The target was a DUF1828 domain-containing protein from Campylobacter bilis.

Target sequence: MFICTKKDDCIKLSDGSETLRMLSLRGLDFDSEERLKDLQAIFYDFNIQKQNDDLFIFCKENELQARQANLIQAFVSINTI

Starting nanobody, numbered sequentially like the target: QVQLQESGGGSVQAGGSLKLSCAASGRTDNIFNMGWFRQAPGQDREFVATIDPLGDTDYADSVKGRFTISRDNAKNTGYLQMNSLKPEDTAVYYCAALRAGYIRDPRTYDYWGQGTQVTVSS

Predicted starting complex, target first:
């Protein structure tokens, strides 16, 4: 489930910090240079931004369904690191 | 694909104010966050502030309450209003744009301006 915030014609979709929190519960951290590079590659592929543990993207309203599908794919990729 | 140009730097006495501007050109539909970083001599580039397309902001603790970041999406221009300036704010200020990555980490920003000098004398 995504947290959806809209202002004007821009939408922000967030995972509510769930993806990285769940990895942390599995004992995976993001401090190593190798893991940061793996995450950054996924972030580039899916236009993901990170603030603390929050992962999010921005899109226009007419892109919303496609971007939600892309986020699901991105979270799968992150969980397989 | 994106070019950033800063303006508005200069010299000011402590307690004074300056407003920096960052004009973006090129393929700006791929710009999501606009940010400001600064670098003093002999130091690493330091996060100052960032603003997302919805207008939500994040500030370094050292500038909260004194600096205000804003953006005009129609003009593809960001602004940094700097008030109550202190000598420790002296640095080259860089505008940057992020498509993807960590919003406070300069290493993940894709596009950078050339920098504008801000000097605050006591």

All structures and outcomes here came from computer prediction and scoring of the interface, not from measurement.

The first variant combined D56P in CDR2 with G101T in CDR3. Asp56 had only grazed the target's Lys12, while Gly101 had formed backbone hydrogen bonds with the target's Ile48 and Lys50. The pair was inferior by the score. Thr101 reached Phe43 but lost the Ile48 bond, Pro56 made no lasting contact, and the salt bridge from binder Asp52 to Lys12 disappeared. Either substitution could have strained its loop, and the starting design remained the current lead.

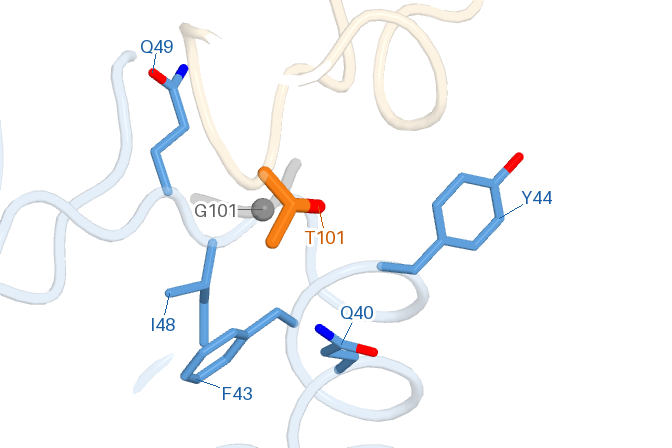
G101T beside target Gln40, Phe43 and Ile48, with the old side chain gray, the new one orange and target residues blue. These views use one predicted model apiece and draw its polar contacts as dashes; only those that persist from model to model count as bonds in the text.

P53Y replaced a CDR2 proline that lay against the target's Phe58. This variant came out ahead in the prediction and became the current lead. Tyr53 rested on target Cys10, as did binder Phe32, and later models also showed it hydrogen-bonding to target Asp8. A long aromatic side chain with a polar tip probably suited this partly polar surface.

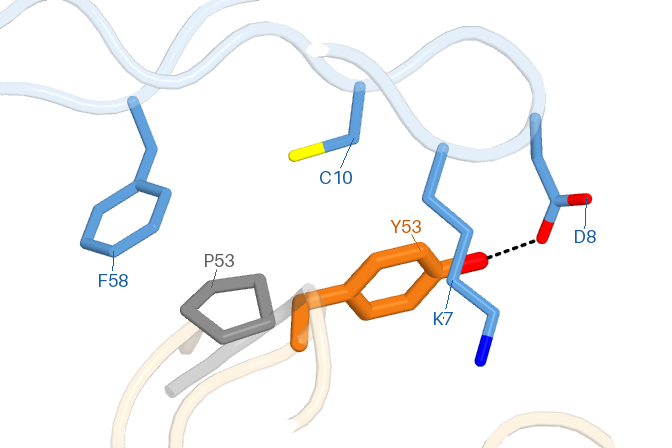
P53Y with target Asp8, Cys10 and Phe58.

N33Q lengthened a CDR1 side chain that hydrogen-bonded to the target's Gln49. The result was a predicted gain, and the substitution was carried forward. Gln33 kept the bond and also lay against Gln49, suggesting that the extra methylene improved the fit while preserving the amide chemistry.

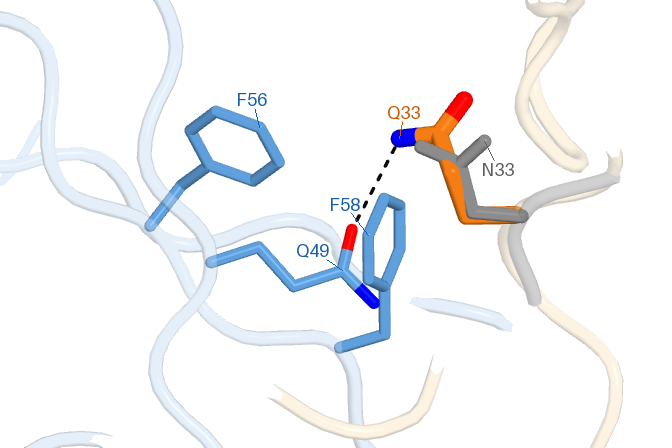
N33Q with target Gln49, Phe56 and Phe58.

Q33Y put a ring in place of that same amide, the partner of target Gln49. The variant fell far behind the current lead. Tyr33 touched Gln49 and Phe58 but made no hydrogen bond, and binder Tyr53 lost its hold on Asp8. The position seemed to need a flexible amide more than added bulk.

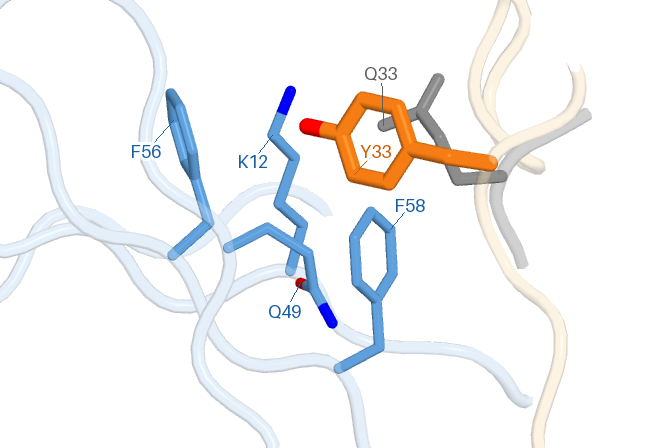
Q33Y with target Gln49, Phe56 and Phe58.

A100I enlarged a CDR3 alanine that sat against the target's Asn47. The predicted loss was large. The complex could not be modelled reliably, so no new contacts could be read, but a bulky branched side chain may not have fitted so close to the target.

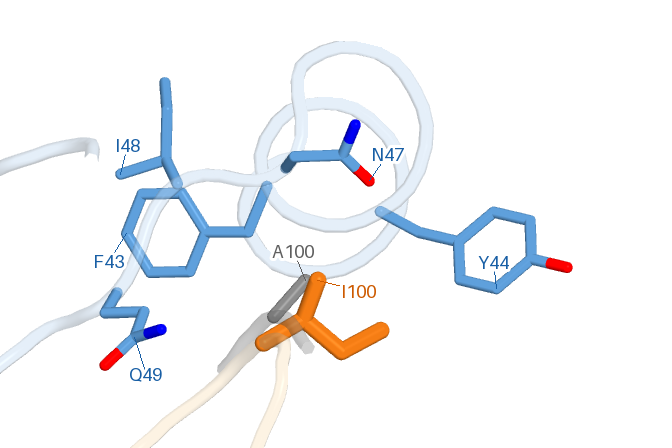
A100I with target Phe43, Tyr44 and Asn47.

F32S removed a CDR1 ring that touched the target's Cys10 and Phe58. The prediction was essentially unchanged, and the current lead stayed. Ser32 still met Phe58 and added a hydrogen bond to Gln49, while binder Gln33 and Leu98 each loosened their contact with Gln49. The new bond may have offset those losses.

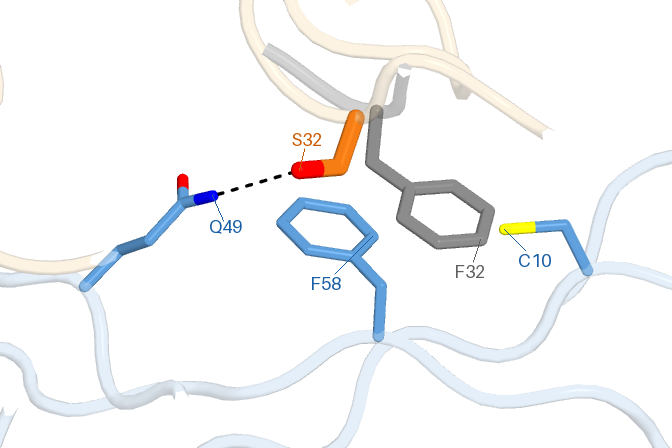
F32S with target Cys10, Gln49 and Phe58.

L98G stripped the side chain from a CDR3 leucine that lay against the target's Gln49 and bonded to it through the backbone. This variant was far inferior by the score. Gly98 had no stable contact, and binder Arg99 lost its bond to the backbone of target Tyr44. Glycine probably removed support from the loop and made it too flexible.

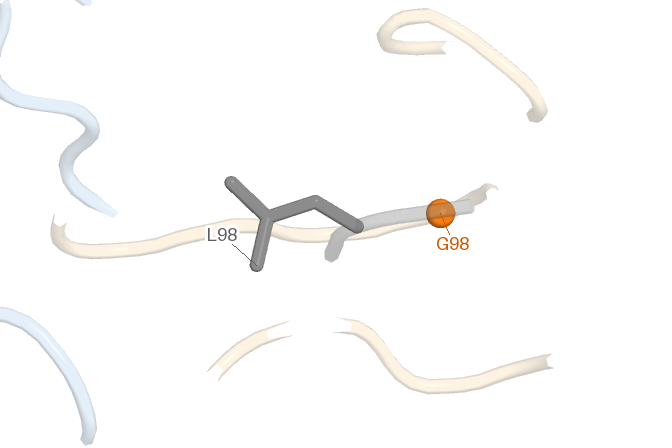
L98G, with the old binder laid onto the new pose and no target residue near enough to draw.

L98F instead enlarged the leucine beside target Gln49. It came out behind in the prediction. Phe98 still touched Gln49, but the backbone bond was gone. Since Ser32 had cost that bond without penalty, leucine's own size and shape, which neither glycine nor phenylalanine matched, seemed the likelier explanation.

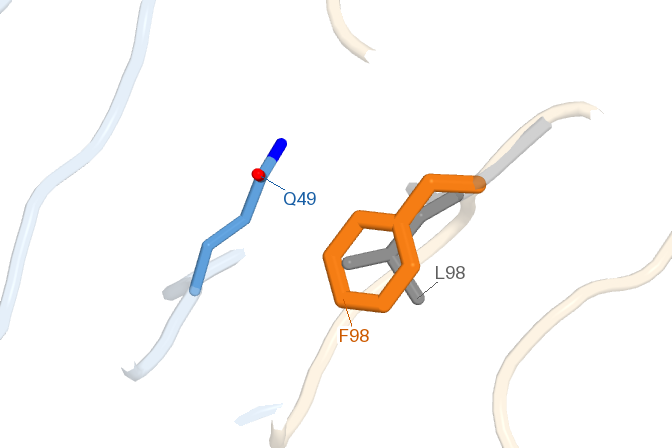
L98F with target Gln49.

Y102L exchanged a CDR3 tyrosine that rested on the target's Phe43 and Lys50. The score was about level, so Tyr102 was retained. Leu102 touched the same residues, suggesting that neither ring nor hydroxyl was essential.

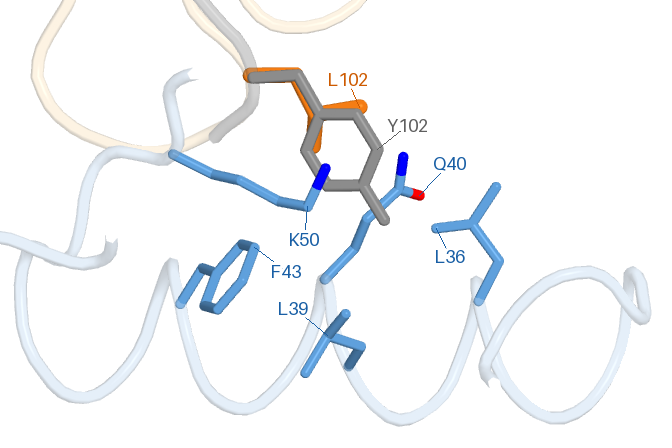
Y102L with target Leu36, Phe43 and Lys50.

I103Q made a CDR3 residue polar where isoleucine had touched the target's Gln51 and paired backbones with Lys50. A large predicted loss followed. Gln103 kept both contacts and added a hydrogen bond to Gln49, but binder Gln33 lost its own bond there. The glutamines may have competed for that partner, and isoleucine's preference for an extended backbone may also have mattered.

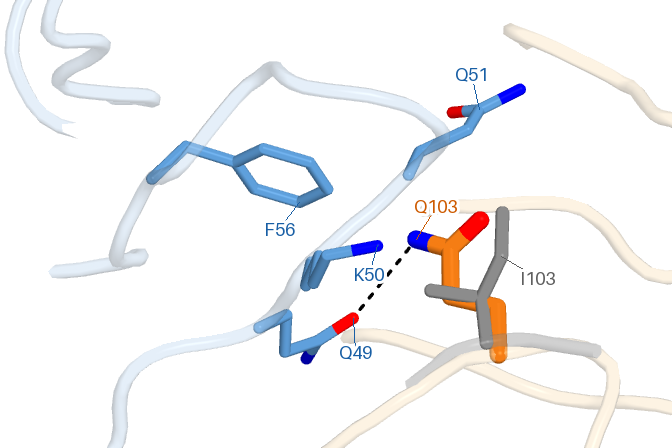
I103Q with target Gln49, Lys50 and Gln51.

A100S added a hydroxyl to the alanine next to target Asn47. The variant came out even with the current lead and was not kept. Ser100 maintained the contact, which, given the isoleucine result, suggested that small size mattered here more than polarity.

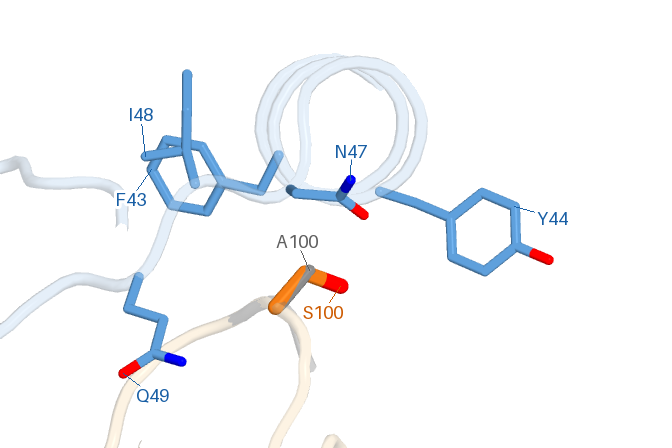
A100S with target Phe43, Tyr44 and Asn47.

L54M altered a CDR2 leucine nestled among the target's Thr5, Lys6, Lys12 and Phe58. There was no clear predicted change, and leucine stayed. Met54 kept Lys12 and Phe58 but traded Thr5 and Lys6 for Lys7, Cys10 and Ile11, apparently an equivalent way to cover this patch.

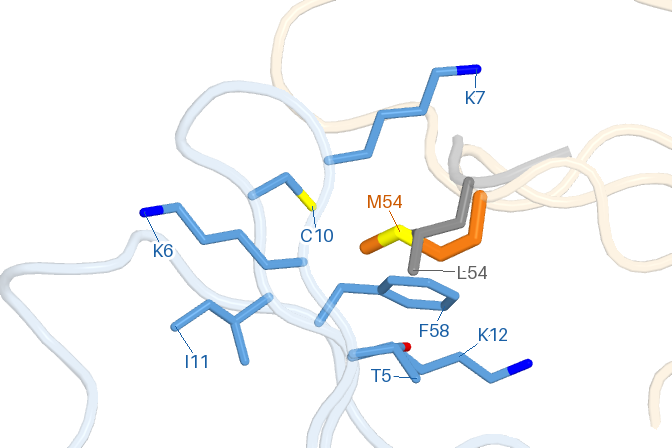
L54M with target Cys10, Ile11, Lys12 and Phe58.

D29S removed a CDR1 charge that only brushed the target's Lys60. By the score it was a tie, leaving the current lead in place. Ser29 was equally peripheral. Binder Arg99 lost side-chain contact with target Tyr44, as it had with Leu102 and Met54, so that contact appeared dispensable.

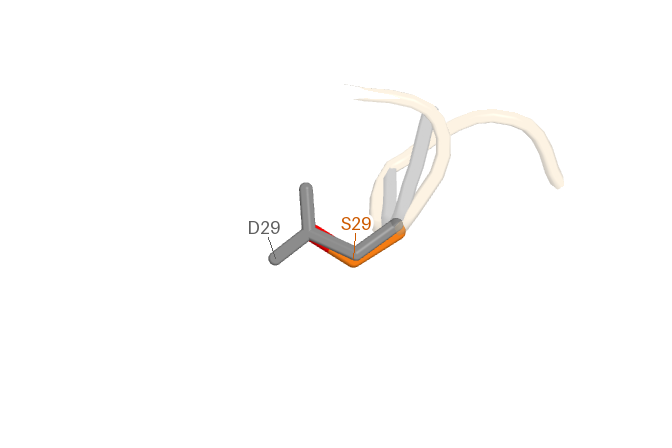
D29S, with no target residue near enough to draw.

Y53N and G101Y were made together. Tyr53 had engaged the target's Asp8 and Cys10, and Gly101 the backbone of Ile48 and Lys50. The pair came out far behind, and no trustworthy binding pose was predicted. A ring at 101 may have blocked the backbone pairing, but its effect could not be separated from that of shortening residue 53.

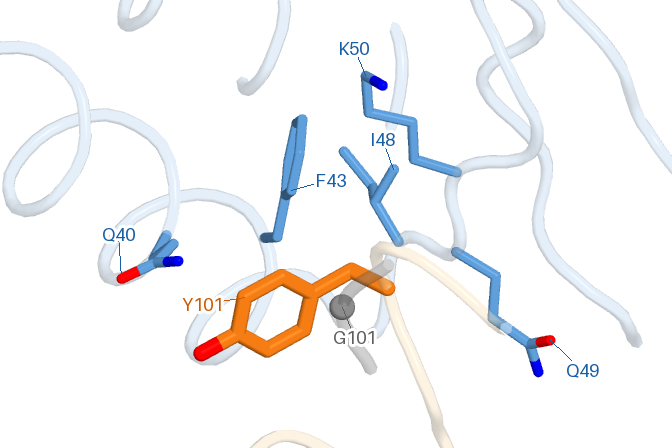
G101Y with target Phe43, Ile48 and Lys50.

Y102D and T108E introduced acidic side chains into CDR3. Tyr102 had leaned on the target's Phe43 and Lys50, while Thr108 scarcely reached Gln40. This variant was superior by the score and became the current lead. Asp102 formed a salt bridge with Lys50, and Glu108 hydrogen-bonded to Gln40. Complementary charge and longer reach plausibly helped, though neither substitution was tested alone.

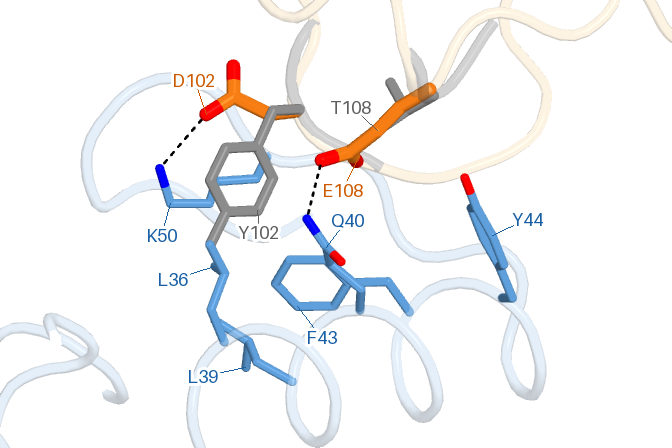
Y102D and T108E with target Gln40, Phe43 and Lys50.

L54F placed a ring where leucine touched the target's Thr5, Lys6, Lys12 and Phe58. The prediction barely moved, and the substitution was not adopted. Phe54 kept those contacts and added Lys7, Cys10 and Ile11. The contacts did not explain why wider coverage brought no gain.

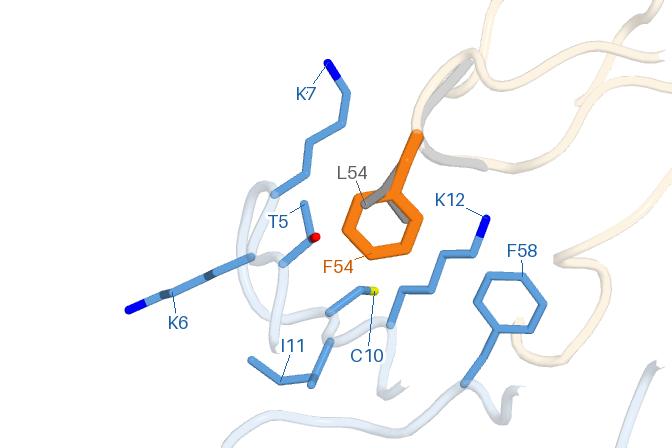
L54F with target Thr5, Cys10, Lys12 and Phe58.

The best design overall carried N33Q, P53Y, Y102D and T108E. It was far superior to the start by the score, and its interface was predicted with confidence.

Final sequence: QVQLQESGGGSVQAGGSLKLSCAASGRTDNIFQMGWFRQAPGQDREFVATIDYLGDTDYADSVKGRFTISRDNAKNTGYLQMNSLKPEDTAVYYCAALRAGDIRDPREYDYWGQGTQVTVSS

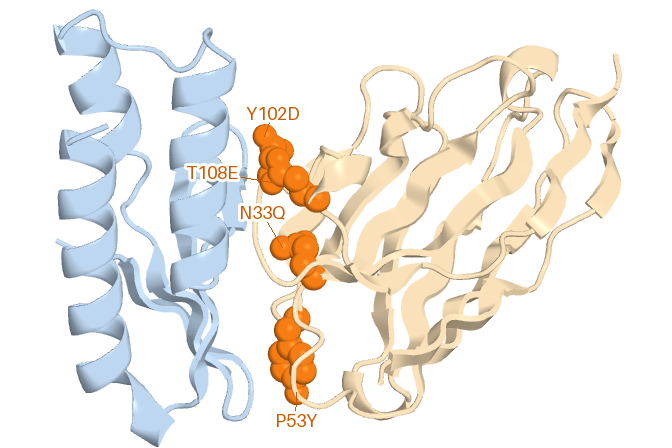
The whole final complex, with the target pale blue, the binder pale orange and side chains differing from the start as orange spheres.

The predictions favored a binder whose CDR3 paired its backbone with the target's Ile48 and Lys50, using glycine at 101 and isoleucine at 103, with leucine at 98 and a small residue at 100. Around target Gln49 they favored glutamine at binder position 33. On the strand surface around target Cys10, Lys12 and Phe58, they favored tyrosine at 53 and accepted leucine, methionine or phenylalanine at 54, while binder Asp52 and Asp56 paired with Lys12. Acidic residues at 102 and 108, facing target Lys50 and Gln40, were favored as a pair.

The predictions argued against tyrosine at 33, glycine or phenylalanine at 98, bulk at 100 and glutamine at 103. Replacing Gly101 also looked risky, although it was only tried alongside other substitutions. Added contacts did not guarantee a predicted gain, least of all when they displaced an existing hydrogen bond.